# Fitting a minibinder to a Dyadobacter lipase

This site on a Dyadobacter lipase poses a mixed chemical problem: exposed aromatic and aliphatic side chains share a surface with positively charged arginines. A binder must cover nonpolar groups while leaving charges either paired or hydrated. The starting design is a 63-residue minibinder that lays two helices across the site.

Target sequence, possibly one domain of the lipase: MSNTLILVHGFMDTGRRMTWMSKQLRTLGWKVLTPSLLPSNGTQTIEKLAERLSQFIQENTLESDRIDLIAFNMGGLISRYYLQRLGGLAKTDRFITIATPHNGTLAAYFLPFPGIKQMRPNSRFLIDLNGNLEQMQELVFVSYYSPYDLIIIPAKSSVLPTVIASKVFALIHPWMIFDKKLLKRIVYVLES

Starting binder sequence: MSRKTKKKFQIILAAMVIQFVESYYFRSKSGDDGNDYDKEEFIKSAREILRYFFRMYRLLFRR

Modelled complex:
């Protein structure tokens, strides 16, 4: 029995962002859910969006279901809070992030909204979350990022200690999730 | 700010505008799994976001 896949969109997106990837994975036989965590414009804190993710998972999966999380951009931080603070580790086997500012991004200085401030380098949110990485070592955790990303600056901000980091060549940040080569690598991780 | 740093921020602003326009397009179409989003509230916040982008544009490009 394969895990249910939860695809978590990022900043300014909805579940629709993940539709192409979802369709590919469903064609390959996975059950895939693509929640919309709204509002995604940064006016909500990442913790509040993570509570919505937790509620969605609880309402749309059986207690006995195992899940894998595939998260893009801000969605990776939302998912980390779910895993690290809301009990998600008990249910989750694999965690894949794509262009996620694990150590923040300079782009987060362009907007003053609470959820955006949390993604600034050395925010209290990130310091707290990154101080609790030991619990994440039991996951299969892979972070994909582009060294040419113009939204996650610096690109190495997607790298965490003890987490597999893998480069993807993409010039347009949101188009990483439509990359066929990235999808193939993700499928390999999901089948491991 | 240094010339190198200012140019870096100019590039980031351009990338954010592109991402914002692209995200706005996707949000203009319904398709979420059972969770409709209030497009009216998104449009209101889009004006605020654009105001901040324009403010940053003035700081980074006009001087």
């Amino acid at each position: 029995m394969s895990n249910t896949l939860i695809l978590v969109h990022g900043f300014m997106d909805t579940g629709r962002r993940m539709t192409w990837m979802s369709k590919q994975l469903r064609t390959l036989g996975w059950k895939v859910l693509t929640p919309s965590l709204l509002p995604s414009n940064g006016t909500q804190t990442i913790e509040k969006l993570a509570e919505r993710l937790s509620q969605f998972i609880q309402e749309n999966t059986l207690e006995s279901d195992r899940i894998d999380l595939i998260a893009f951009n801000m969605g990776g931080l939302i998912s980390r809070y779910y895993l690290q603070r809301l009990g998600g580790l008990a249910k989750t086997d694999r965690f894949i992030t794509i262009a996620t500012p694990h150590n923040g991004t300079l782009a987060a200085y362009f907007l003053p909204f609470p959820g955006i401030k949390q993604m600034r380098p050395n925010s209290r949110f990130l310091i707290d979350l990154n101080g609790n990485l030991e619990q994440m070592q039991e996951l299969v955790f892979v972070s994909y990022y582009s060294p040419y990303d113009l939204i996650i600056i610096p690109a190495k901000s997607s790298v965490l200690p003890t987490v597999i980091a893998s480069k993807v060549f993409a010039l347009i940040h949101p188009w990483m999730i439509f990359d066929k080569k990235l999808l193939k690598r993700i499928v390999y991780v999901l089948e491991s | 700010m240094s010339r190198k740093t200012k140019k870096k921020f100019q590039i980031i602003l351009a990338a954010m505008v592109i991402q914002f326009v692209e995200s706005y397009y996707f949000r203009s179409k319904s398709g979420d799994d059972g969770n409709d989003y209030d497009k009216e509230e998104f449009i209101k916040s889009a004006r605020e976001i654009l105001r901040y982008f324009f403010r940053m544009y003035r700081l980074l490009f006009r001087r």

All structures here are predicted, and all changes in binding are computed from them rather than measured. Swaps are always in the binder, and each variant is built on the running best, initially the starting design.

1. Glu22Leu replaces a first-helix glutamate that forms a salt bridge with target Arg17, rests against target Pro174 and hydrogen-bonds to target Trp175. The swap is predicted to be severely damaging. No reliable bound arrangement emerges, plausibly because leucine offers the arginine neither a countercharge nor a hydrogen-bond acceptor.

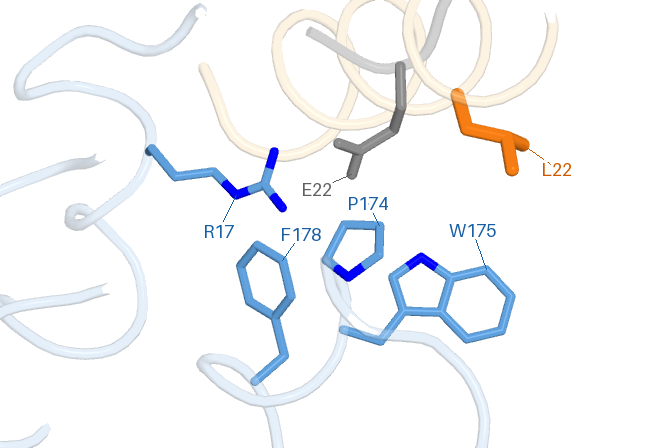
Glu22Leu is shown with target Arg17, Pro174, Trp175 and Phe178, with the old side chain gray, the new one orange and target residues blue. In every panel, a dashed line is a polar contact in that particular model; some don't hold up in repeat predictions, and the text doesn't count them.

2. Glu22Asp shortens the same glutamate by one methylene group. The change is predicted to be tolerated, leaving the running best as it is. Aspartate keeps the contacts with target Arg17 and Pro174 but loses the hydrogen bond to Trp175, while binder Phe26 trades target Arg16 for Phe178. The charge appears to matter more than that hydrogen bond.

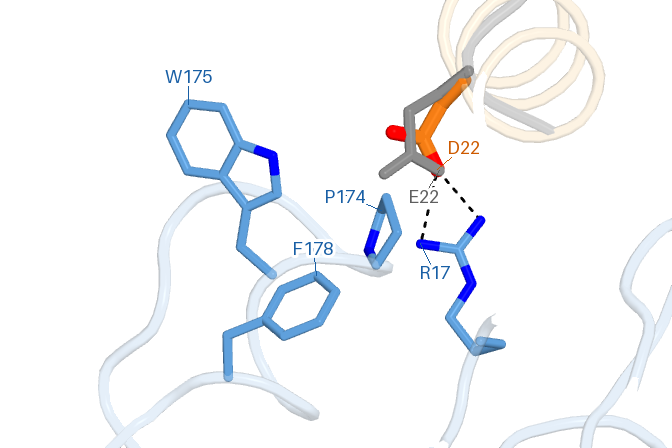
Glu22Asp is shown beside target Arg17, Pro174, Trp175 and Phe178.

3. Met56Trp changes a second-helix methionine that lies against target Phe110. The swap is computed to be favorable and enters the running best. Tryptophan still covers Phe110 and adds a hydrogen bond to its backbone, while binder Gln19 gains contact with target Pro174. The indole probably helps by combining a broad nonpolar face with an NH donor.

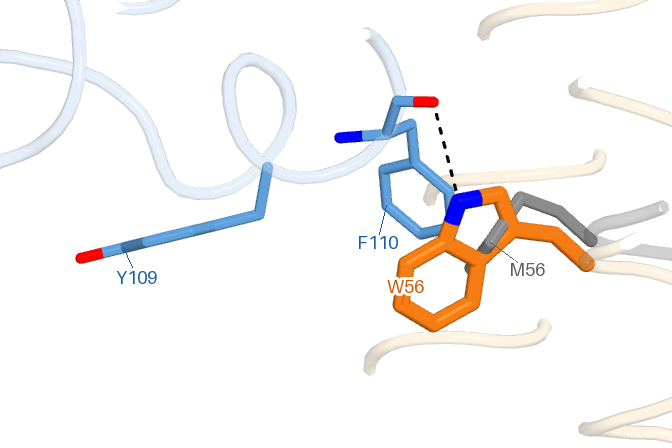
Met56Trp is shown with target Tyr109 and Phe110.

4. Ala15Leu + Phe20Asn + Asp32Phe + Ile49His alters both helices and the loop. Ala15 touches target Leu150, Phe20 meets target Met12, Asp32 has no steady partner, and Ile49 sits among target Met12, Leu111 and Phe113. This variant comes out far behind in the prediction. It cannot be placed confidently on the lipase; making two neighbors of target Met12 polar could be responsible, though no swap is isolated.

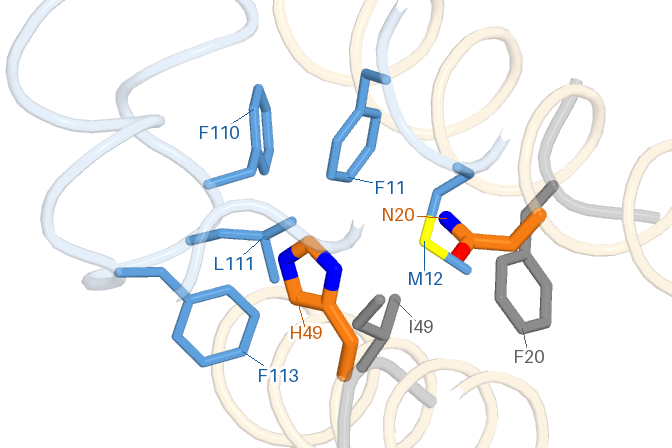
Ile49His and Phe20Asn are laid onto the earlier pose near target Met12, Leu111 and Phe113.

5. Glu22Asp returns, now alongside Trp56, in a design where the glutamate contacts target Arg17 and Pro174. Predicted affinity is essentially unchanged, and glutamate stays. Aspartate preserves both the salt bridge and the proline contact, again suggesting that either acidic side chain can reach.

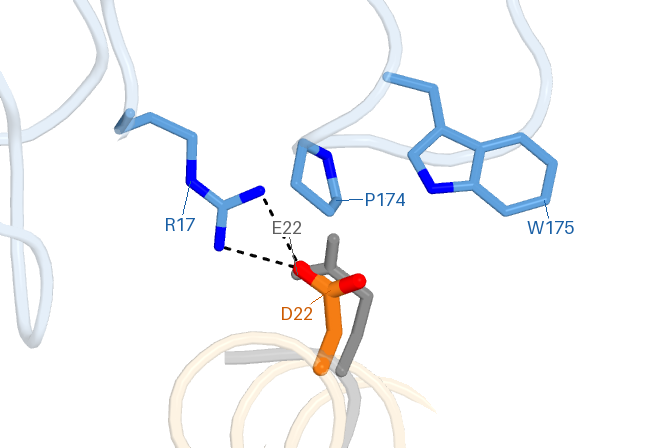
Glu22Asp is shown with target Arg17, Pro174 and Trp175.

6. Phe9Asn + Glu22Pro + Phe26Glu + Glu48Asp replaces the partner of target Arg17 and three packing residues. Phe9 lies on target Phe110, Phe26 on target Arg16, Arg17 and Phe178, and Glu48 on target Phe113. The combination is expected to reduce affinity sharply. Asn9 retains its contact, but Glu26 only grazes target Arg17, and Pro22 and Asp48 have no steady partners. The lost salt bridge and proline's tendency to disrupt helices may both contribute.

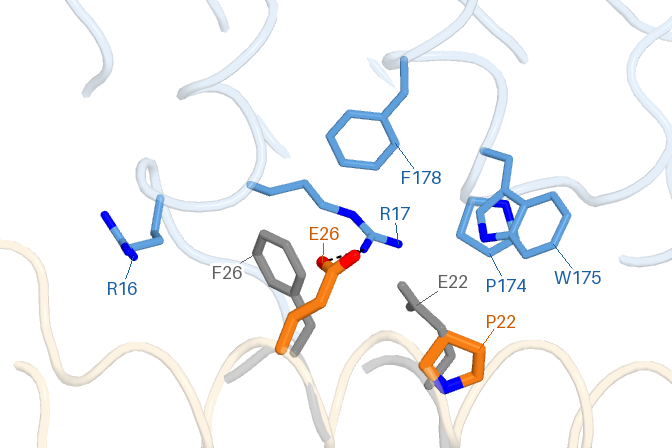
Phe26Glu and Glu22Pro are shown near target Arg16, Arg17, Pro174 and Phe178.

7. Phe42Tyr adds a hydroxyl to a second-helix ring that contacts target Met12. The variant comes out level in the prediction and is not retained. Tyrosine keeps the contact, suggesting that either ring serves, although binder Arg27 loses a hydrogen bond to the target Met12 backbone.

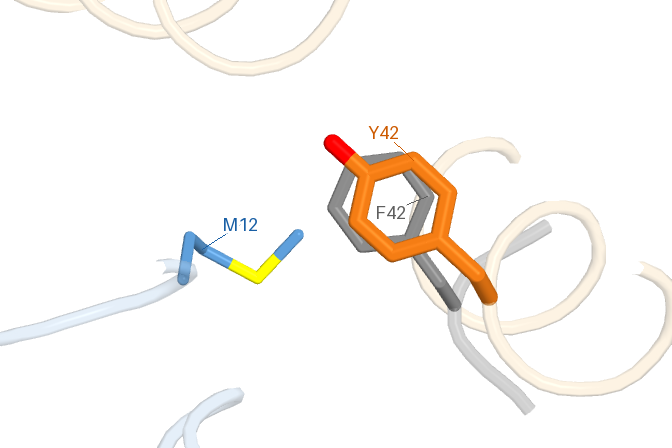
Phe42Tyr is shown beside target Met12.

8. Ile49Lys puts a positive charge where isoleucine nestles among target Met12, Leu111 and Phe113. The swap is computed to be strongly unfavorable. No convincing complex is obtained. The likely cost is stripping water from an ammonium group in a nonpolar patch that offers no countercharge.

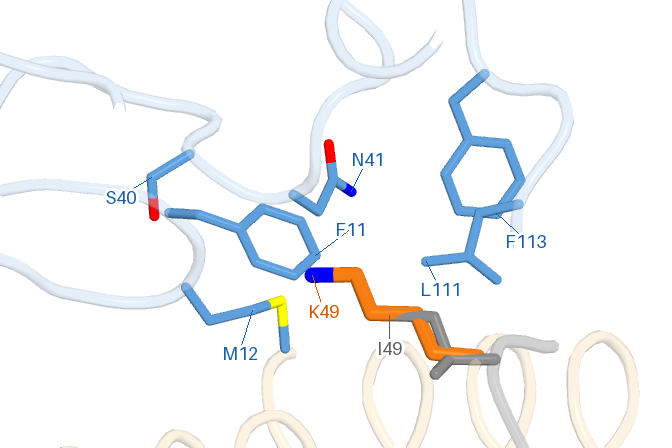
Ile49Lys is laid onto the earlier pose near target Met12, Asn41, Leu111 and Phe113.

9. Phe26Met exchanges the ring lying against target Arg16, Arg17 and Phe178 for a flexible thioether. It is predicted to be tolerated, without displacing the running best. Methionine only brushes target Arg17, so the ring's broader contacts seem to contribute little.

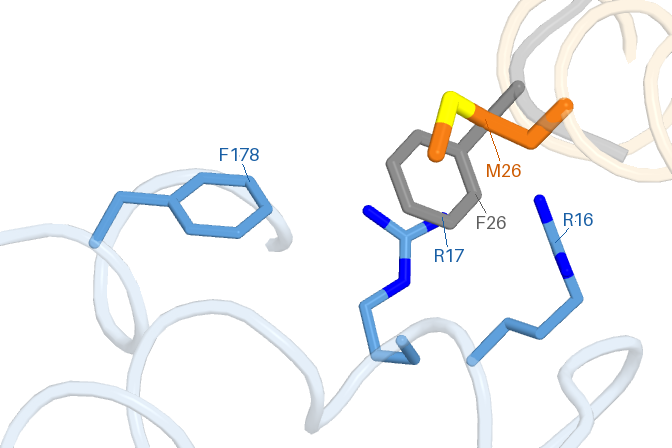
Phe26Met is shown with target Arg16, Arg17 and Phe178.

10. Ala15Tyr + Met16Leu + Glu22Asn + Ser30Thr runs along the first helix. The old residues contact, respectively, target Leu150; Ala107 and Phe110; Arg17 and Pro174; and Arg16. The variant underperforms badly in silico. Its placement is too uncertain to assign contacts. Neutralizing position 22 and crowding position 15 are both plausible causes, but they cannot be separated.

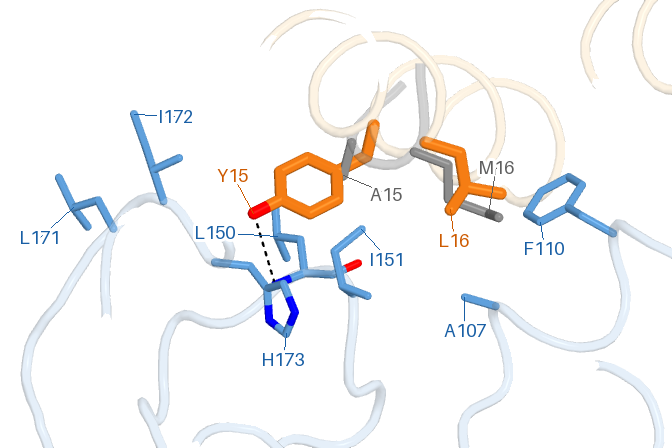
Met16Leu and Ala15Tyr are shown near target Ala107, Phe110, Leu150 and Ile151.

11. Ile11Lys changes a first-helix residue that just reaches target Leu150. The swap is computed to be neutral and is left behind. Lysine makes the same glancing contact; elsewhere, binder Ser23 gains a hydrogen bond to target Asp13, and binder Gln19 loses its packing. Unlike position 49, this peripheral position probably lets a charge remain in water.

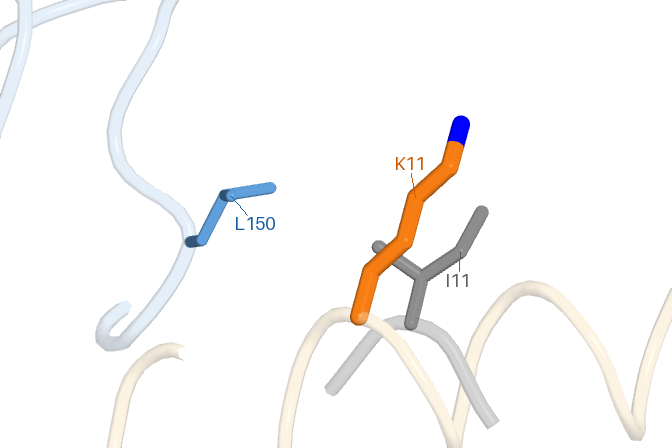
Ile11Lys is shown beside target Leu150.

12. Phe9Tyr + Glu41Tyr changes a ring resting on target Phe110 and a second-helix glutamate with no steady target partner. The pair performs about as well as the running best in silico and is not adopted. Tyr9 keeps its contact, while Tyr41 reaches target Leu38 and Pro39 and hydrogen-bonds to the target Ser40 backbone. Additional contacts alone evidently do not ensure higher predicted affinity.

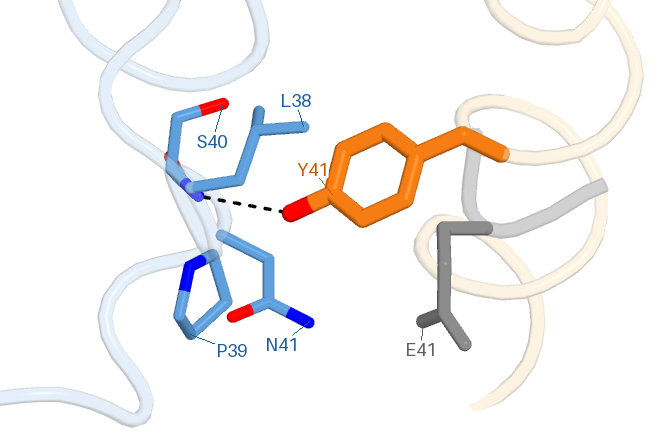
Glu41Tyr is shown near target Leu38, Pro39 and Ser40, with the old binder laid onto the new pose.

13. Phe9Tyr + Met16Leu + Gln19Ser + Glu40Lys mostly concerns the first helix. Phe9 touches target Phe110, Met16 touches target Ala107 and Phe110, Gln19 meets target Ile151 and Pro174, and Glu40 has no steady partner. The set is expected to enhance affinity, and all four swaps join the running best. Tyr9 and Leu16 preserve the old contacts, and Leu16 also reaches target Ile151. Ser19 only skims its neighbors, and Lys40 remains unengaged. Branched leucine may fit this nonpolar surface better, but the gain belongs to the group.

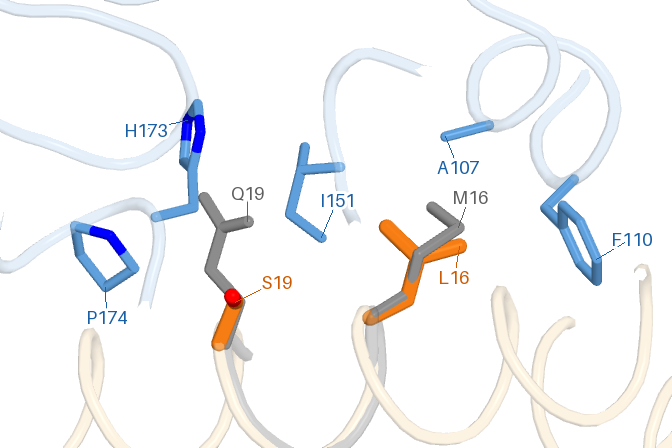
Met16Leu and Gln19Ser are shown near target Ala107, Phe110, Ile151 and Pro174.

14. Leu16Gly + Asp32Gln removes the side chain spanning target Ala107, Phe110 and Ile151, and neutralizes a loop residue that lightly touches target Arg16. The pair is predicted to be highly damaging. The binder has no dependable position on the target. Glycine probably leaves a gap and loosens the helix, although the loop swap may also contribute.

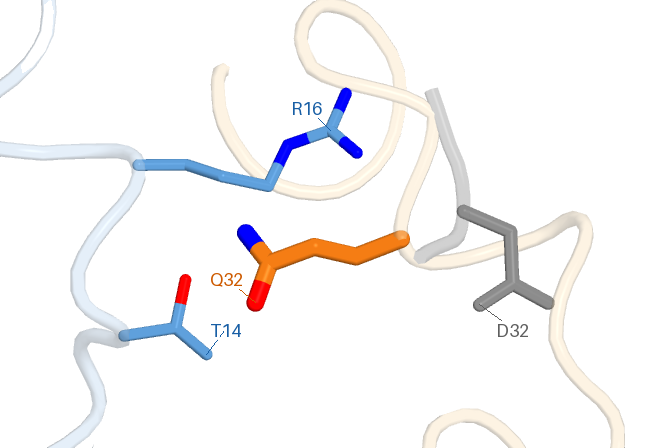
Asp32Gln is laid onto the earlier pose beside target Thr14 and Arg16.

15. Ile49Trp + Phe53Trp enlarges two second-helix residues that share target Leu111, with Ile49 also touching target Met12 and Phe113. The variant comes out behind in the prediction. Trp49 adds target Phe11 and Asn41, including a hydrogen bond to the latter's backbone, and Trp53 adds target Phe110. However, binder Phe42 leaves target Met12, and binder Trp56 loses its hydrogen bond. The extra bulk may disturb the neighbors' fit.

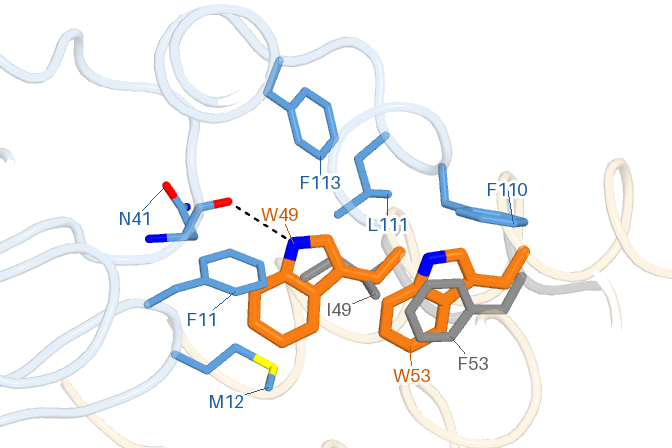
Ile49Trp and Phe53Trp are shown among target Phe11, Met12, Asn41, Phe110, Leu111 and Phe113.

16. Asn35Ala changes a loop residue with no persistent target contact. The swap is computed to be unfavorable. Alanine grazes target Ser36, binder Phe20 and Ser23 gain contact with target Met12, and Ser23 hydrogen-bonds to target Asp13. These contacts do not explain the result; asparagine may better suit the loop's shape.

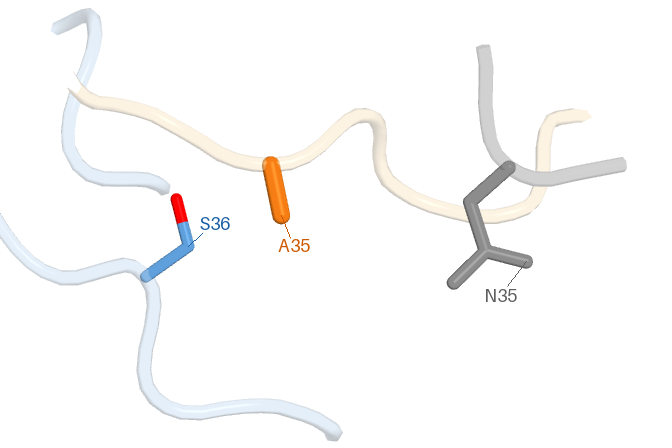
Asn35Ala is shown near target Ser36, with the old binder laid onto the new pose.

17. Phe42Tyr + Glu48Ile changes second-helix residues lying against target Met12 and Phe113, respectively. The pair is predicted to be advantageous and becomes the running best. Both contacts persist, binder Arg27 regains its hydrogen bond to the target Met12 backbone, and binder Ile12 and Ser45 pick up target Leu106 and Met12, respectively. Since Phe42Tyr alone is neutral in an earlier design, a nonpolar partner for Phe113 is the likelier explanation, though Glu48Ile is not tested alone.

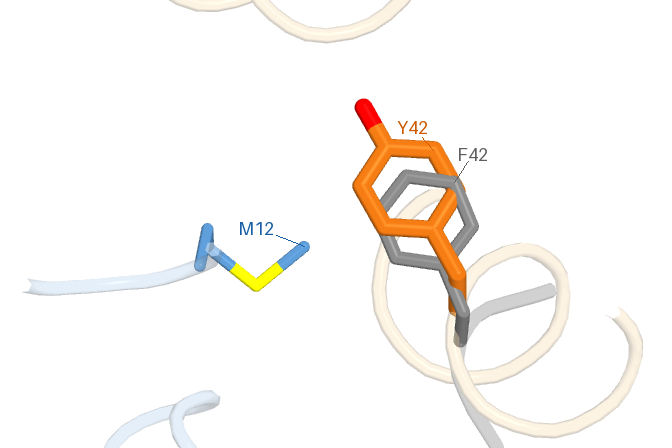
Phe42Tyr is shown with target Met12.

The overall best is variant 17, carrying Phe9Tyr + Met16Leu + Gln19Ser + Glu40Lys + Phe42Tyr + Glu48Ile + Met56Trp. It far outperforms the starting design in silico, and its interface is predicted with confidence.

Final binder sequence: MSRKTKKKYQIILAALVISFVESYYFRSKSGDDGNDYDKKEYIKSARIILRYFFRWYRLLFRR

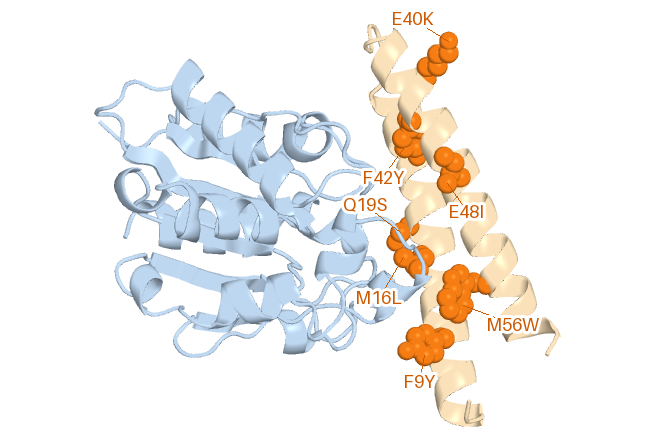
The final complex shows the target in pale blue and the binder in pale orange, with side chains that differ from the start as orange spheres.

Against this target, the predictions favor a broad nonpolar face with an acidic residue beside it. On the first helix, Tyr9, Ile12, Leu13 and Leu16 gather around target Phe110, and small Ala15 meets target Leu150. Position 22 is best kept as glutamate or aspartate opposite target Arg17, whereas position 11 accepts lysine and position 26 accepts methionine. On the second helix, the favored arrangement has an aromatic ring at 42 against target Met12, with Ile48, Ile49, Tyr52 and Phe53 covering the target loop from Leu111 to Phe113. Tryptophan at 56 supplies both packing and a hydrogen bond to the target Phe110 backbone.

The predictions argue against losing the acid at 22, placing lysine at 49 or replacing loop Asn35 with alanine. Combined swaps also caution, less conclusively, against glycine at 16, bulk at 15 and paired tryptophans at 49 and 53. Side chains that match the local chemistry and leave their neighbors in place appear to do more for predicted affinity than those that merely touch more of the lipase.